Minibinder variants against the MATH domain of rat meprin A subunit alpha

Target sequence: GVWTIRNISQVLENTVKGDRLVSPRFYNSEGYGFGVTLYPNGRITSNSGYLGLAFHLYSGDNDVILEWPVENRQAIMTILDQEPDARNRMSLSLMFTTSKYQTSSAINGSVIWDRPTKVGVYDKDCDCFRSIDWGWGQAISHQMLMRRNFLKDDTLIIFVDF

Starting binder sequence: SEEDEGFADDGGDFDEDYLERMQAFTREHIAELVRELAADKEDADDKLAMINIYANRLAILERLLARRRAQ

Predicted starting complex, target first:
């Protein structure tokens, strides 16, 4: 999926620490719903001066016929360097793999990549459920974001391959 | 807290296989940038800035792996 965020200068100016933008729901080739969350000014105090970026599942129309929990799938989130010549791009990428694991704090031993209707929270904007986010509070610094063509035409582009 | 669990740079709790895959991915990107910097000094400041971002992530991942393996 491709998430295009226009007027990014206004977004950065008008948001504070902890504010987030949530992408539309995308579907992969298997039919899983997914998306990303952006924290323009970081999620927590230690994230000051950074964009945060995280991946989540969305509930979707195909969930009843899909396999759950989602295991051994890779997500790559890319903050696109919009250089016209692809050979000159220095895009920044984050990798994430869905894996089955248990932690004492992850939904009381439930696998977090189970159906978002079971383990997630309701999101009114999609009228669907969303898993918790997984990612980095410091995905890219604002200083680096201002370099090259990450913000071409006041637009940030995030590509998510899942 | 549970909200911090999924954020690697905020003390998230990840399994060892996941951390190793992230570490390998990060090392590959650093290695590529180092090769590009050695071959062509054009945009050297940008290449170094990108290397620093991935290197900081690698340091965090190594700390998380050490914590996980001590358990």
């Amino acid at each position: 999926g491709v998430w295009t965020i226009r007027n990014i200068s206004q977004v950065l100016e008008n948001t504070v620490k902890g504010d987030r933008l949530v992408s539309p729901r995308f579907y992969n080739s298997e039919g899983y719903g997914f998306g990303v969350t952006l924290y323009p000014n970081g999620r927590i105090t230690s994230n000051s001066g950074y964009l945060g970026l995280a991946f989540h599942l969305y509930s979707g129309d195909n969930d009843v016929i899909l396999e759950w929990p989602v295991e051994n799938r890779q997500a790559i989130m890319t903050i696109l360097d919009q250089e016209p010549d692809a050979r000159n791009r220095m895009s920044l990428s984050l990798m994430f793999t869905t894996s089955k694991y248990q932690t004492s704090s992850a939904i009381n031993g439930s696998v977090i990549w189970d159906r978002p209707t079971k383990v997630g929270v309701y999101d009114k904007d999609c009228d669907c459920f969303r898993s918790i986010d997984w990612g980095w509070g410091q995905a890219i610094s604002h200083q680096m974001l201002m370099r090259r063509n990450f913000l071409k035409d006041d637009t940030l582009i995030i590509f998510v391959d899942f | 807290s549970e909200e911090d669990e999924g954020f690697a740079d905020d003390g998230g709790d990840f399994d060892e296989d996941y951390l190793e895959r992230m570490q390998a991915f990060t090392r590959e990107h650093i290695a590529e940038l180092v090769r590009e910097l050695a071959a062509d000094k054009e945009d050297a400041d940008d290449k170094l800035a990108m290397i620093n971002i991935y290197a900081n992530r690698l340091a965090i991942l190594e700390r998380l792996l050490a914590r996980r393996r001590a358990q």

Every structure here is computed, and every binding outcome is inferred from those models rather than measured.

1. R21A and Y54N, applied to the starting binder as the first template, leave predicted affinity about the same. Binder Arg21 only grazes target Asn72, Met95 and Thr97, so alanine gives up little. Binder Tyr54 hydrogen-bonds to the backbone of target Ser93, whereas Asn54 merely brushes target Leu92, which suggests that this bond is dispensable here. Neither mutation is kept.

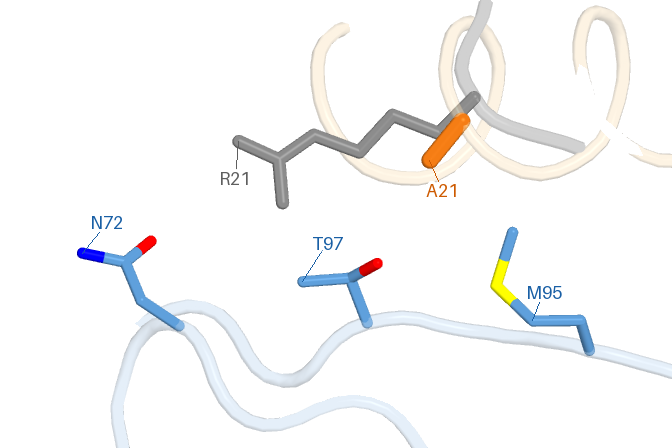
R21A beside target Asn72, Met95 and Thr97, with the old side chain in gray, the new one in orange and target residues in blue. Only one of the repeated predictions is pictured each time, with dashes for its possible hydrogen bonds; the text goes by what most predictions agree on, which may be fewer bonds.

2. With E5D and D45E, predicted affinity is essentially unchanged. Shortening binder Glu5, in the N-terminal loop, exchanges a hydrogen bond to target Ser105 for a salt bridge to target Arg43. Binder Asp4 loses its own bridge to that arginine while binder Glu2 gains one, so the loop's acids seem able to stand in for one another. In helix 2, either acid at binder position 45 only skims target Arg147. The template stays.

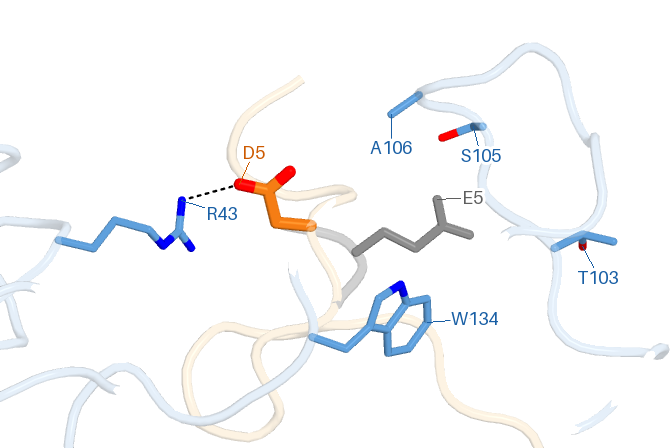
E5D with target Arg43, Ser105 and Trp134.

3. Predicted affinity decreases with F7Q and M22V. The ring of binder Phe7, in the loop, nestles among target Tyr39, Arg43, Ala54, Asp133, Gly135 and Trp136. Glutamine finds hydrogen bonds there but no longer rests against target Tyr39 or Ala54, and neighbouring binder Gly6 loses its backbone bond to target Gly135. In helix 1, binder Val22 retains methionine's contact with target Trp136 and adds target Met95. Removing the ring from a partly aromatic pocket is the likelier cost, though the mutations are not tested separately. Both are dropped.

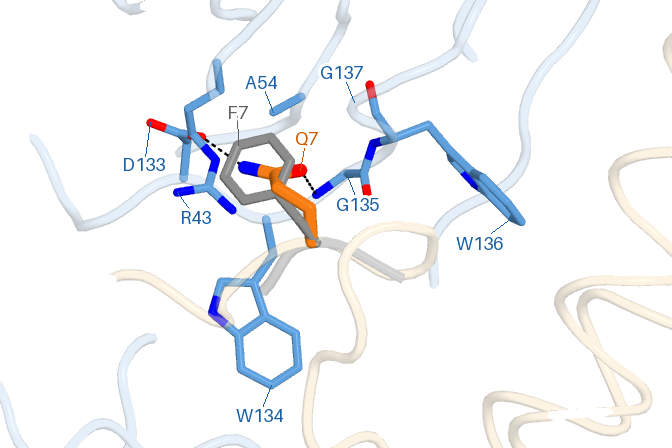
F7Q among target Arg43, Ala54, Asp133, Gly135 and Trp136.

4. E5D and F14L give slightly higher predicted affinity. Binder position 5 loses its hydrogen bond to target Ser105 and sits loosely near target Arg43 and Trp134. Further along the loop, binder Leu14 preserves phenylalanine's contact with target Trp134 and also reaches target Gln102, while binder Ala8 settles against the same tryptophan. Since E5D brings no gain with a different partner in step 2, the smaller leucine may fit this surface better, but that remains an inference. Both mutations enter the template.

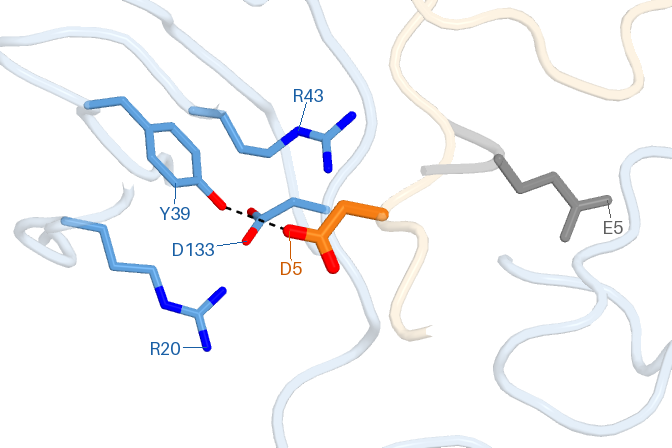
E5D near target Arg20, Tyr39, Arg43 and Asp133, with the old binder laid onto the new pose.

5. R21A alone leaves predicted affinity level. In this template binder Arg21, in helix 1, hydrogen-bonds to target Asn72, while alanine makes only glancing contact with target Met95. The loop also shifts, with binder Ala8 losing its backbone bond to target Gly135 and binder Asp5 forming one with target Gly137. As in step 1, the arginine appears to contribute little. The mutation is not kept.

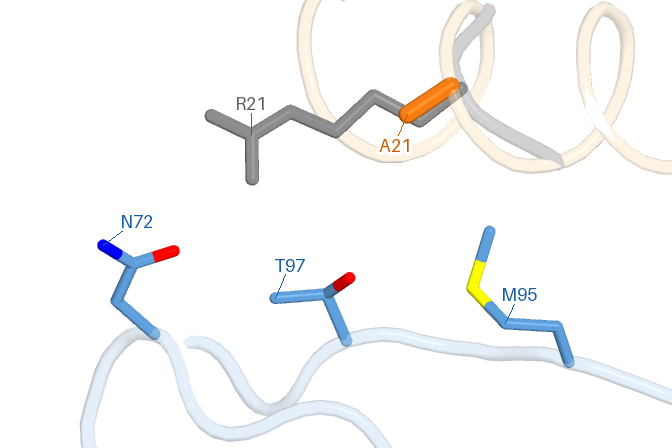
R21A next to target Asn72, Met95 and Thr97.

6. D46Y makes predicted affinity far lower. Binder Asp46, in helix 2, forms salt bridges with target Arg147 and Arg148 and lies against target Met90. The tyrosine variant yields no reliable model of the complex, so its contacts cannot be read. A bulky neutral ring is plausibly a poor substitute for a compact acid beside paired positive charges. The template keeps Asp46.

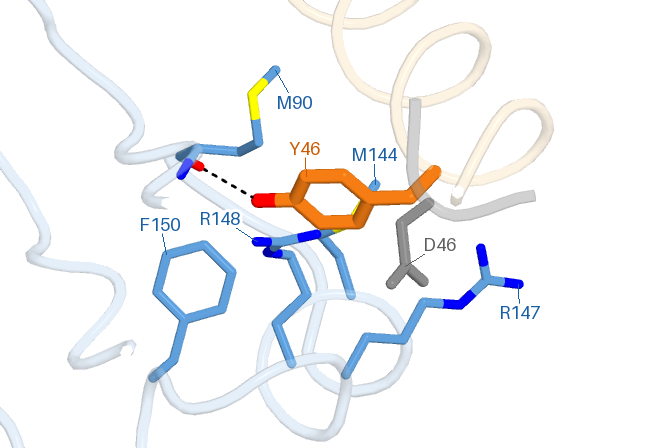
D46Y with target Met90, Met144, Arg147 and Arg148.

7. Predicted affinity decreases sharply with D5E and R21D. Binder Glu5 again hydrogen-bonds to target Ser105. Binder Asp21 loses arginine's bond to target Asn72 and scarcely reaches target Met95 and Thr97, while nearby binder Tyr18 trades its hydrogen bond to target Glu71 for bonds to target Thr98 and Ser99. Glu5 is present in the starting binder and alanine is tolerated at 21, so suspicion falls on introducing aspartate, which favors helices poorly and might be repelled by target Glu71. The contacts alone do not explain so large a drop, and neither mutation is kept.

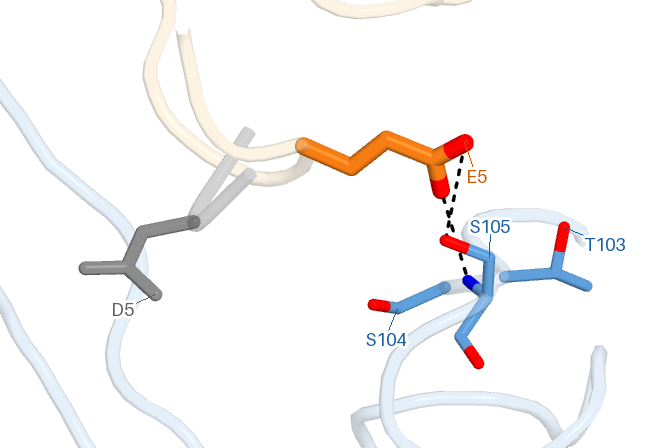
D5E beside target Thr103, Ser104 and Ser105, with the old binder superposed on the new pose.

8. With D5Y and D46W, predicted affinity is much lower. The binder cannot be placed on the target with confidence, leaving no new contacts to interpret. In the template, binder Asp5 is only loosely engaged, whereas binder Asp46 pairs with target Arg147 and Arg148. Given step 6, replacing that acid with another large aromatic probably suffices to explain the loss, although Tyr5 may contribute. The template is unchanged.

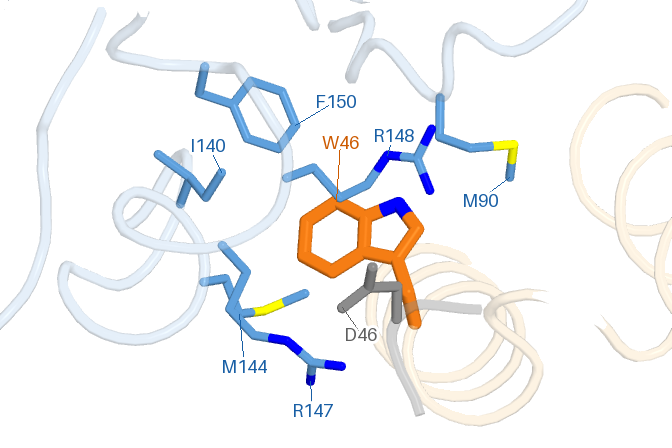
D46W among target Met90, Met144, Arg147, Arg148 and Phe150.

9. A8P has no appreciable effect on predicted affinity. Binder Ala8 touches target Trp134 and Trp136 and shares a backbone hydrogen bond with target Gly135. Proline, which has no amide hydrogen, lacks that bond and leans on target Ile132 and Trp134 instead. The binder's N-terminal residues pick up contacts with target Ser46 and Gln138, perhaps offsetting the loss. Ala8 stays in the template.

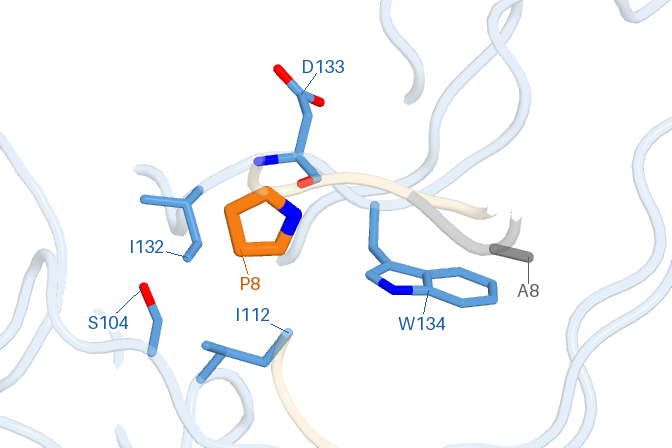
A8P near target Ile132, Asp133 and Trp134, with the old binder overlaid on the new pose.

10. For D46E, predicted affinity is far lower. Binder Glu46 still lies against target Met90 and Arg148 and forms a salt bridge with target Arg147, but the bridge to Arg148 is gone. Binder Met50, a helical turn away, also loses contact with target Met144. Because the charge is conserved, the result suggests that reach and geometry matter, with an extra methylene enough to misplace the carboxylate. The mutation is discarded.

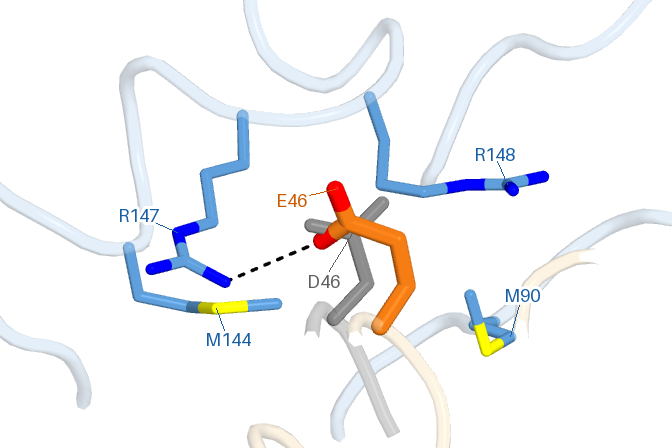
D46E beside target Met90, Met144, Arg147 and Arg148.

11. Predicted affinity holds steady with D5K and G12M. Binder Lys5 hovers at the edge of target Ser46, Asn47, Gly137 and Gln138, as loosely engaged as the aspartate it replaces. Binder Met12 finds no lasting partner, where glycine only grazes target Trp134. Binder Phe7 slips away from target Tyr39, Arg43 and Ala54, but binder Gly6 and Asp10 gain hydrogen bonds to target Trp136 and Trp134, respectively. The loop may therefore have alternative arrangements of similar quality. The template remains as it is.

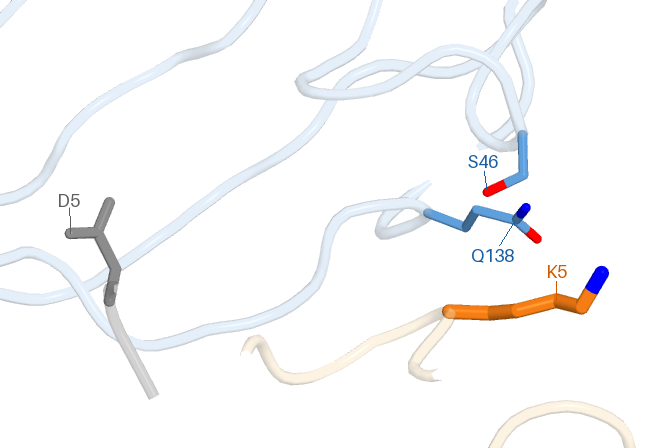
D5K with target Ser46 and Gln138, the old binder laid onto the new pose.

12. Predicted affinity increases with D4H and R57K. Binder Asp4 only brushes target Arg43, whereas His4 rests on target Ile132. In helix 2, binder Arg57 lies along target Leu92, Leu94 and Trp136 and hydrogen-bonds to the backbone of target Ser93 and Ala139. Lys57 lies against target Leu94, Trp136 and Ala139, bonding to the backbone of target Gln138 and Ala139. A slender aliphatic chain ending in an amine may suit this hydrophobic patch rimmed by carbonyls, but either mutation could supply the gain. Both are carried forward.

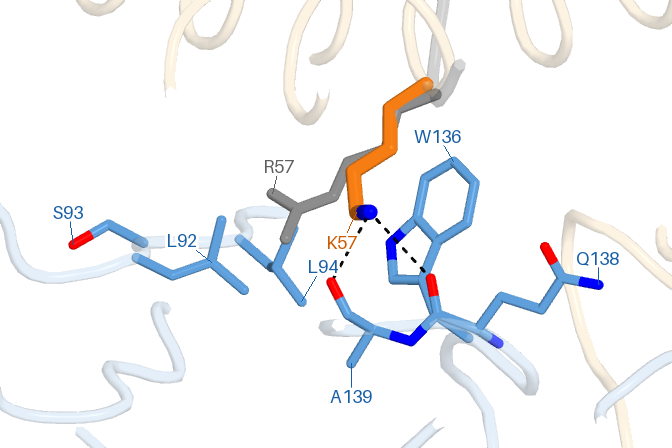
R57K among target Leu92, Ser93, Leu94, Trp136, Gln138 and Ala139.

13. G6F and L61S leave predicted affinity about where it is. Binder Phe6 keeps glycine's backbone bond to target Gly135 and adds contacts with target Thr103, Ser104, Ile112 and Trp134. In helix 2, binder Ser61 gives up leucine's contact with target Trp136, and in the loop binder Asp9 lets go of target Trp136 and Gly137. Gains and losses may cancel, or both mutations may matter little. Neither is adopted.

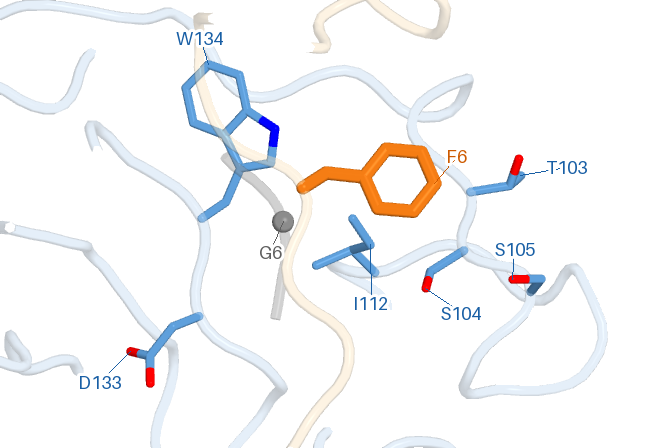
G6F with target Thr103, Ser104, Ile112 and Trp134.

14. Predicted affinity is higher with Y18M. Binder Tyr18, in helix 1, hydrogen-bonds to target Glu71 and lies along target Thr97, Thr98 and Ser99. Methionine leaves that polar stretch for target Trp134, while binder Leu14 gains contact with target Phe96 and binder Arg21 with target Thr97. The flexible nonpolar side chain likely joins Leu14 in a hydrophobic cluster on the target's aromatic rings, outweighing the lost hydrogen bond. Met18 joins the template.

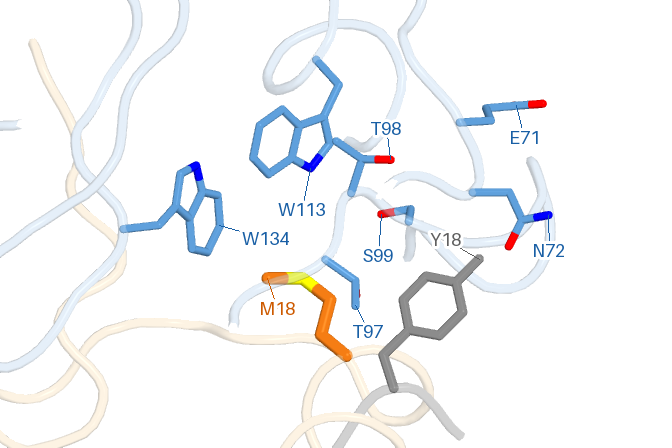
Y18M among target Glu71, Thr97, Thr98, Ser99 and Trp134.

The best design overall carries D4H, E5D, F14L, Y18M and R57K. Its predicted affinity is far higher than that of the starting binder, and its interface is modelled with confidence.

Final binder sequence: SEEHDGFADDGGDLDEDMLERMQAFTREHIAELVRELAADKEDADDKLAMINIYANKLAILERLLARRRAQ

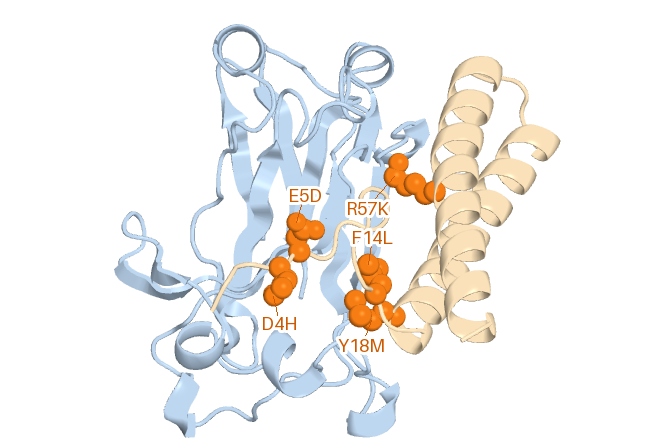
The whole final complex, with the target in pale blue, the binder in pale orange and side chains that differ from the start as orange spheres.

The predictions most clearly favor aspartate at binder position 46, facing target Arg147 and Arg148. Tyrosine and even glutamate sharply decrease predicted affinity, as does tryptophan in combination with D5Y. Next to this anchor, the models place nonpolar side chains on a hydrophobic face: binder Met50 and Ile53 cover target Leu92 and Met144, and binder Phe25 covers target Ile76, Leu94 and Met95. These binder positions are never varied, so their role rests on contacts alone.

Around target Phe96 and Trp134, the predictions favor methionine over tyrosine at binder position 18, accompanied by Leu14. Binder Lys57 reaches across target Leu94 and Trp136 to the backbone beyond, although it, like Leu14, is supported only as part of a pair of mutations. In the loop, the favored design pairs the backbones of binder Gly6 and Ala8 with target Gly135 and sets aromatic Phe7 between them, against target Tyr39 and Trp136.

Binder positions 5, 6, 8, 12, 45, 54 and 61 each accept a substitution with little change in predicted affinity, mostly in pairs, and position 21 accepts alanine. Besides larger residues at 46, the predictions disfavor the variant with polar Gln7 and Val22, and strongly disfavor the one with acidic Asp21 and Glu5. In those pairs, Gln7 and Asp21 are the likelier residues to avoid.